Changing a minibinder against a polyketide cyclase

The surface this binder covers, on a polyketide cyclase from Phytoactinopolyspora, is a helical stretch and its neighboring loops, with nonpolar side chains bordered by arginines. The binder has 88 residues and faces the target mainly with its first and fourth helices.

Target sequence: MRSRAFRLRTRWLIDDERQRCWEFLTAPGQRWRDWWPRLQEIHVDRADDLVGSEARCVWRSPIGYRVRTDLKLVDVVAEKRVELSVRGDVTGGAVVEFAAGSSGGTLIDVALELTPAARWMRLTTPVLRPLFMFGHRVVMRGGERGMNAVLVGRRAVD

Starting binder: MSKKKKKIIFIIEILISFFIVKYLLGGNKEKAKRLINRLFRILKDVKKSPGDEETYDKYIQALEEIAEELADEDDEDVKDFFLELLEE

Predicted starting complex, target first:
């Protein structure tokens, strides 16, 4: 039901230009686990033109549970927007938008609408919703910090 | 209720919930129990507090000390998350 959905919005501020952020996140052979701490497993099946690419992910939350997500790229507007469908322990969609940020950085706006699909999550969500939202925030914070660390580190070497 | 008091209570409640789950899932049960008890005492004191700034700074410092105990290797990102939230 609609009351069980998680509507989650995360804004990443990345200290690099939009084109480099796009190239990083769409790079063939990207080593996602090197920089995203709570991403435990990932298997990517990349399509030639990106749309239809899939990723099978296992996320480890800070409170100990794991979430399996099967992601599929369903729409791409180069350097501006990516839309994903999500299946697995949760179902729904995600929209990722790239915009110029203040001071020359990039804002990456991630909007998710996810409904629990795994039975344990459906049954516990009325009570554990704040903990699930807390876990999501920690995971996404780790992604933002990890991406920044890689991109800033690359510029310092260059 | 002031924004600062609301933030402190929110942080305490999330930390209590986190340690309760971690205790039940078989982490360091003695550490989790000690920290849960300390957080309940702080929560009681905060709810009774008249709300001056010096009193709230005392509670923030105590919460920072508790967050520093999350320096165990598996929880460093959680520690960093709470420390940054407390600085806001």
């Amino acid at each position: 039901m609609r009351s069980r959905a998680f509507r989650l919005r995360t804004r990443w501020l990345i200290d690099d230009e939009r084109q480099r952020c796009w190239e990083f996140l769409t790079a063939p052979g990207q080593r996602w686990r090197d920089w995203w701490p709570r991403l435990q497993e990932i298997h990517v099946d990349r399509a030639d033109d990106l749309v239809g690419s899939e990723a099978r992910c296992v996320w480890r939350s800070p409170i100990g549970y794991r979430v399996r997500t099967d992601l599929k790229l369903v729409d791409v507007v180069a350097e501006k927007r990516v839309e994903l469908s999500v299946r697995g322990d949760v179902t729904g969609g995600a929209v990722v938008e790239f915009a110029a940020g203040s001071s020359g950085g990039t804002l990456i706006d991630v909007a998710l609408e996810l409904t629990p699909a795994a039975r344990w999550m459906r049954l516990t969500t009325p009570v554990l919703r704040p903990l699930f939202m807390f876990g999501h925030r920690v995971v996404m914070r780790g992604g933002e910090r990890g991406m920044n660390a890689v991109l800033v580190g690359r510029r310092a070497v260059d | 209720m002031s924004k600062k008091k609301k933030k402190i209570i929110f942080i305490i409640e999330i930390l209590i919930s986190f340690f309760i789950v971690k205790y039940l899932l078989g982490g360091n049960k003695e550490k989790a129990k000690r920290l849960i008890n300390r957080l309940f005492r702080i929560l009681k004191d905060v709810k009774k507090s008249p709300g001056d700034e010096e009193t709230y700074d005392k509670y923030i410092q105590a919460l920072e000390e508790i967050a520093e105990e999350l320096a165990d290797e598996d929880d460093e990102d959680v520690k960093d998350f709470f420390l940054e939230l407390l600085e806001e």

All structures here are modeled, so every effect on binding is a prediction, not a measurement. Each mutant is made from the running best and compared with it, and every change is to the binder.

What happens with D75Q, V78A and F81L together? Loop residue D75 has no steady target contact, while in helix 4, V78 rests on target P62 and F81 on target F134, R137 and V138. Computed binding goes up, and this mutant becomes the running best. Q75 grazes target R38 and P62, A78 adds F134, and L81 adds R141, though salt bridges to target R145 disappear. Smaller side chains may let the helix settle closer, but the three changes share the credit.

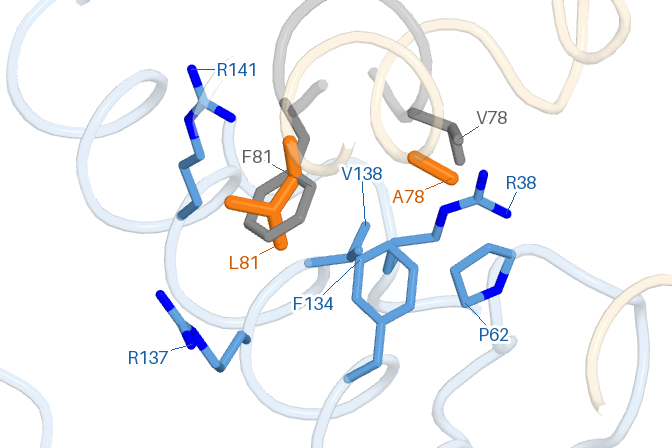
F81L and V78A near target P62, F134, R137, V138 and R141, with old side chains gray, new ones orange and target residues blue. Each close-up shows one of several predicted models, with close polar atoms joined by dashes; the description keeps to bonds found in a majority of the models.

How do I14Y, V21I and D77I fare? In helix 1, I14 touches target P130 and F134, and V21 touches I63 and L128; D77 in helix 4 pairs with target R38 and touches V138. The predicted effect is strongly negative. No reliable pose emerges, so crowding and a lost charge pair are only possible causes.

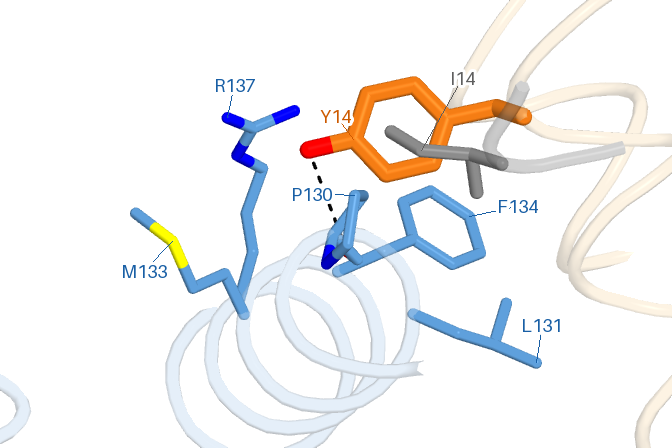
I14Y near target P130, L131 and F134.

What about S17G with F18Y, in helix 1? S17 lies against target L131, and F18 against P62, I63 and L131. The pair is expected to hurt badly. The model cannot place the binder with confidence, and this mutant alone cannot separate the two changes.

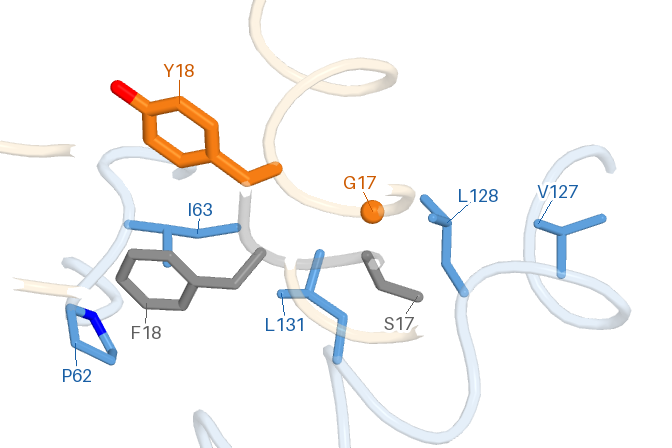
F18Y and S17G near target P62, I63 and L131.

Where do F18R, D74W and Q75R lead? F18 sits on that same nonpolar patch, loop residue D74 bonds to target R38 and R60, and Q75 grazes R38 and P62. Computed binding drops sharply, with no dependable pose. Removing an acid and adding two arginines plausibly suits this arginine-rich surface poorly.

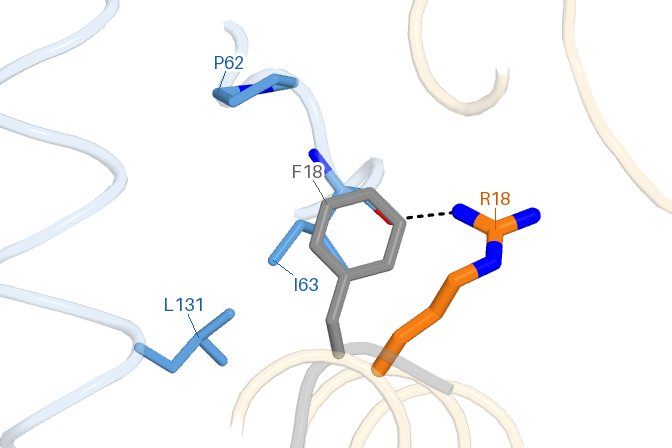
F18R near target P62, I63 and L131.

What does L81F do alone, where leucine touches target F134, R137, V138 and R141? It is predicted to diminish binding. The ring reaches the same four residues and binder E84 regains target R145, but binder L85 loses F134. Leucine seems to fit better, perhaps by leaving its neighbor room.

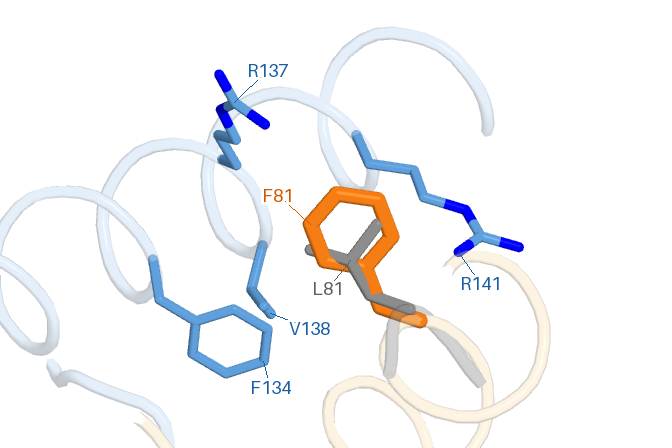
L81F near target F134, R137, V138 and R141.

And L25E, L81A and E84L? L25 in helix 1 brushes target I63, L81 has those four partners, and E84 in helix 4 forms a salt bridge with target R141. The predicted effect is heavily negative, and placement becomes uncertain. Alanine may be too small at 81, and leucine cannot make a salt bridge, but neither change is isolated.

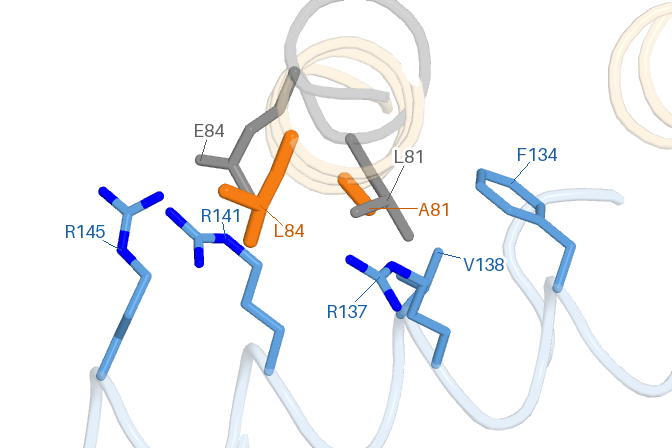
L81A and E84L near target F134, R137, V138, R141 and R145.

What comes of I14T with L85M? I14 rests on target P130 and F134, and L85 in helix 4 on F134. Together they are predicted to boost binding, and both are carried forward. The partners stay the same, so the contacts do not explain the gain; a smaller threonine or a more flexible methionine may fit more comfortably.

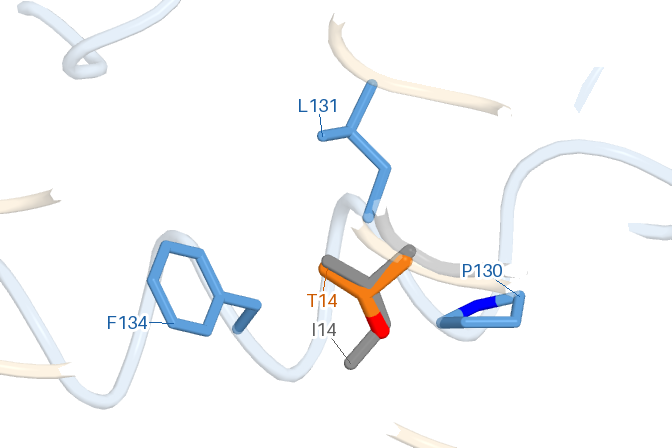
I14T near target P130, L131 and F134.

How does S17G behave by itself, where serine lies against target L131? Computed binding goes up, giving a new running best. Glycine only skims target L128 and L131, while binder Q75 gains a hydrogen bond to the backbone of target P62. Losing the side chain may permit a closer approach, and suspicion for the earlier S17G and F18Y result shifts toward the tyrosine.

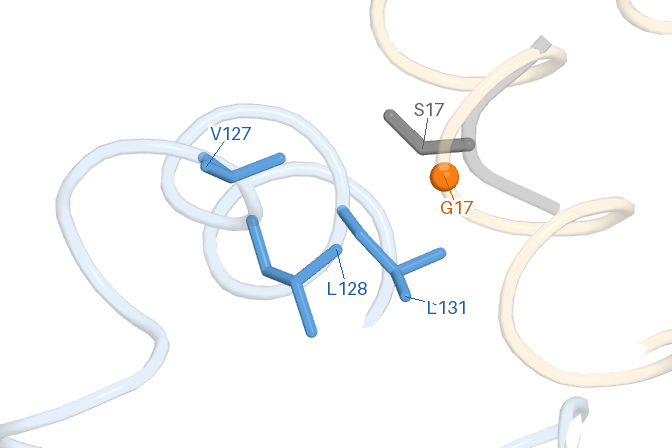
S17G near target V127, L128 and L131.

What follows from V21W and Q75I? V21 touches target I63, and Q75 makes that backbone bond to P62. These changes are expected to hurt. W21 spreads over target I63, Y65, W120 and L128, but I75 merely rests on P62, and binder D74 loses its salt bridge to R38. The added packing apparently cannot pay for the lost polar bonds.

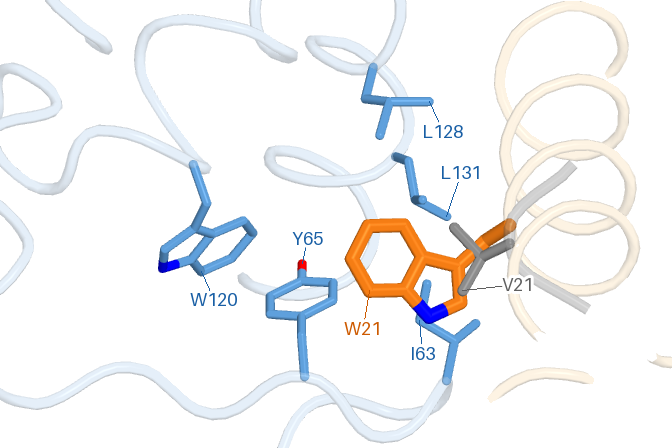
V21W near target I63, Y65, W120 and L128.

What of F18Y, D74Y and E84D? F18 now touches target P62, I63, L131 and F134, D74 pairs with R38 and R60, and E84 with R141. Computed binding falls steeply. Y18 keeps only I63, and Y74 keeps a backbone bond to R38 but neither salt bridge. D84 pairs with both R141 and R145, which seemingly cannot offset those losses.

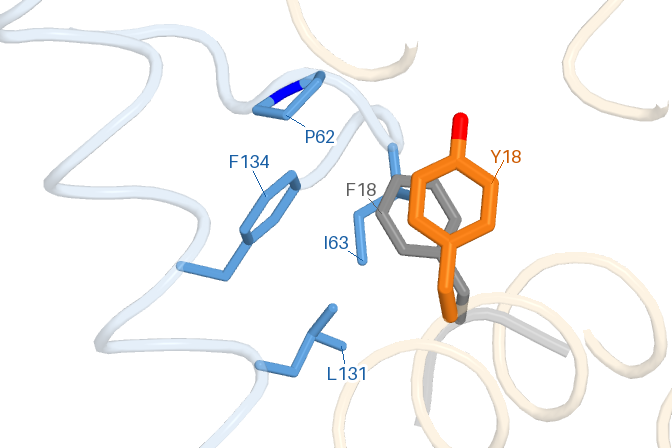
F18Y near target P62, I63, L131 and F134.

How about F10S, E13H and F18Y, all in helix 1? F10 covers target P130, M133 and F134, E13 touches P130, and F18 has its four partners. The set is predicted to diminish binding greatly. S10 and H13 make no steady target contact, and Y18 bonds to the backbone of target P62 but loses F134. Lost nonpolar packing is a likely cause.

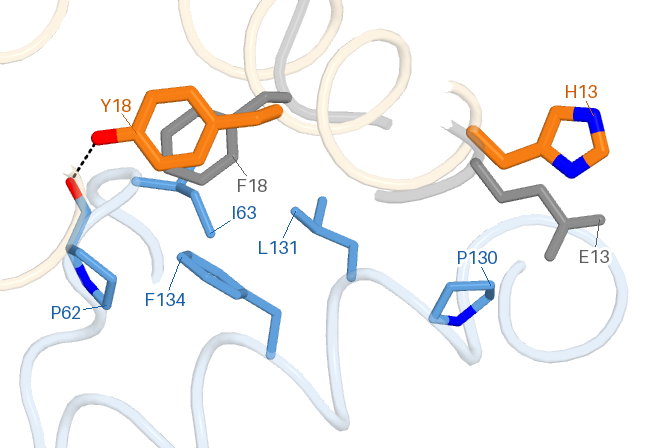
F18Y and E13H near target P62, I63, P130, L131 and F134.

What does F18Y do on its own, among target P62, I63, L131 and F134? The predicted effect is strongly negative, with no trustworthy pose. One added hydroxyl is enough, probably because this nonpolar patch accommodates it poorly. It could also account for much of the loss in the earlier mutants that carry it.

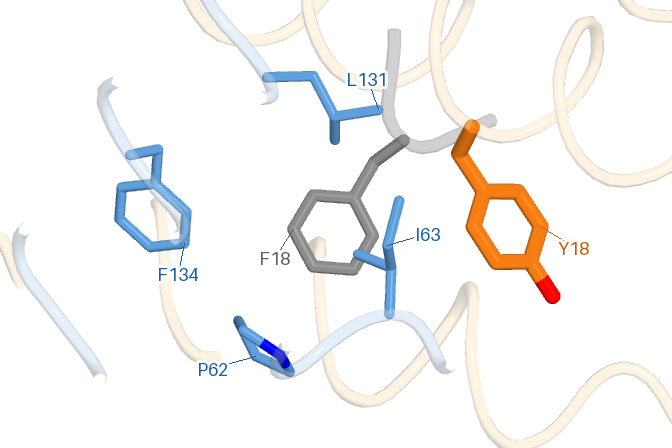
F18Y near target P62, I63, L131 and F134.

What happens with A67V, in helix 3, where alanine has no steady target contact? It is expected to help, and it joins the running best. Valine has no steady contact either, while target R137 trades binder M85 for F10. The contacts offer no clear explanation; an effect on the binder's own fold is possible.

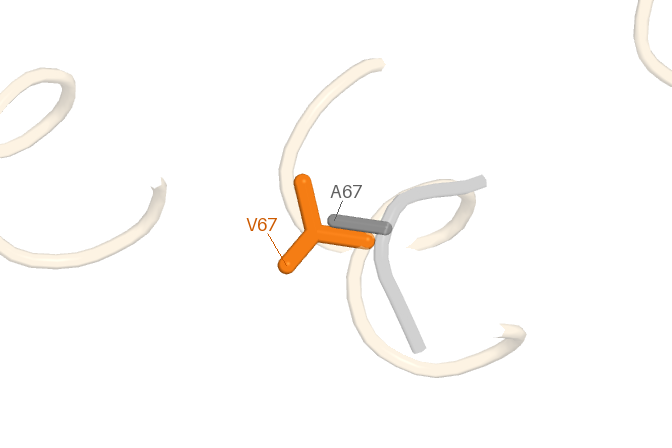
A67V, with no target residue close enough to draw.

And F82A, where the helix 4 phenylalanine leans on target F134? Computed binding goes down a long way, and the pose is no longer credible. Despite having just one target partner, the ring seems important, perhaps also for holding the binder's helices together.

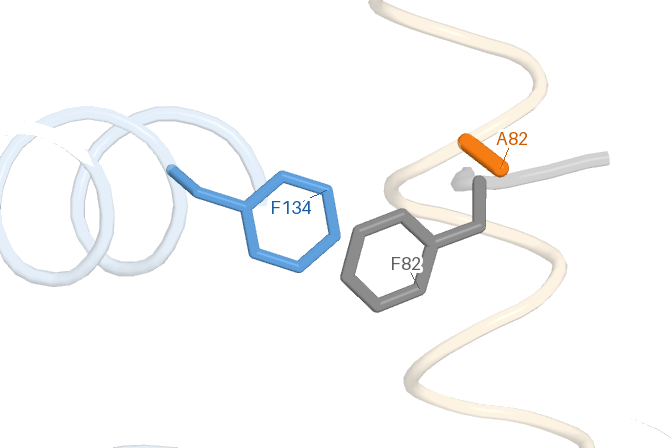
F82A beside target F134, overlaid on the running best.

What does D80E bring, where the helix 4 aspartate just reaches target R141? Computed binding stays about level, and the running best stands. The longer glutamate packs against R141 and forms salt bridges with it and target R145. Such pairs may gain little when they must compete with water.

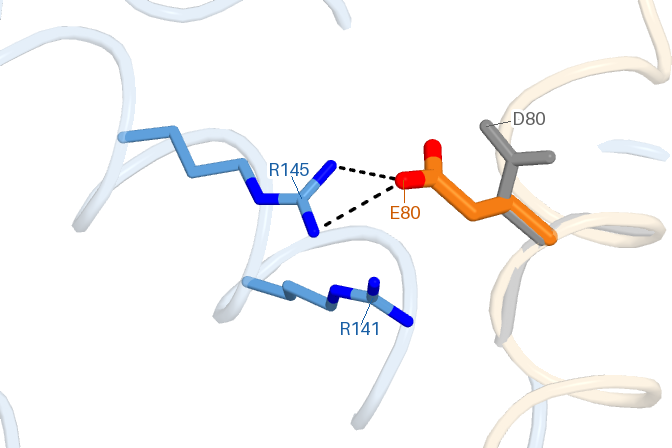
D80E near target R141 and R145.

What about I12T, at a helix 1 position with no steady target contact? The predicted effect is essentially neutral, and the change is not kept. Threonine also stays clear of the target, which probably explains the indifference.

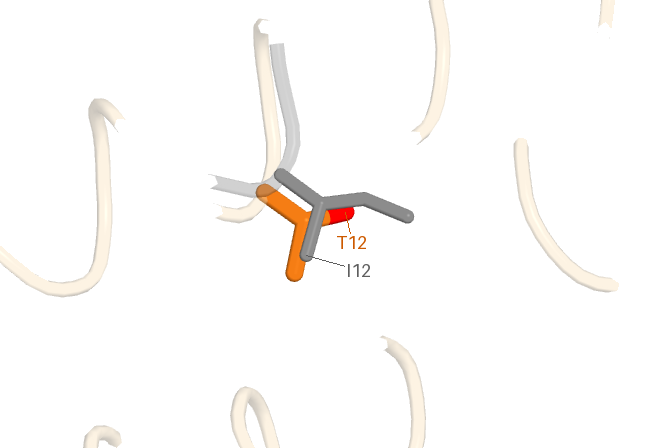
I12T, with no target residue close enough to draw.

The best design overall carries I14T, S17G, A67V, D75Q, V78A, F81L and L85M. Its modeled interface is confident, and it is predicted to bind far better than the start.

Final binder: MSKKKKKIIFIIETLIGFFIVKYLLGGNKEKAKRLINRLFRILKDVKKSPGDEETYDKYIQALEEIVEELADEDQEDAKDLFLEMLEE

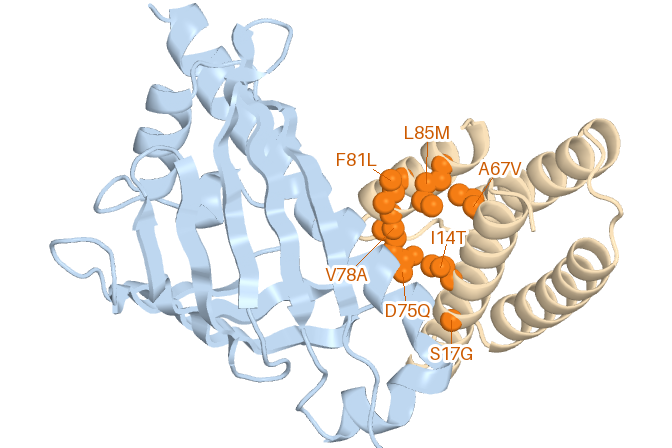
The final complex, with the target pale blue, the binder pale orange and side chains that differ from the start as orange spheres.

What does this target want? The predictions favor nonpolar cover over target I63, P130, L131 and F134. The clearest preferences on the binder are phenylalanine at 18 and 82, leucine over phenylalanine at 81, and glycine over serine at 17. F10, T14, V21, A78 and M85 complete the packing, with T14 also bonding to the backbone of target P130, though none is tested alone.

Around that patch, the predictions favor keeping binder acids D74, D77 and E84 opposite target R38, R60 and R141, and Q75 bonded to the backbone of P62, again on evidence from combined changes. They argue against tyrosine at 18, alanine at 82, and mutants that trade polar bonds for bulk. Extra salt bridges from position 80 bring no clear predicted gain.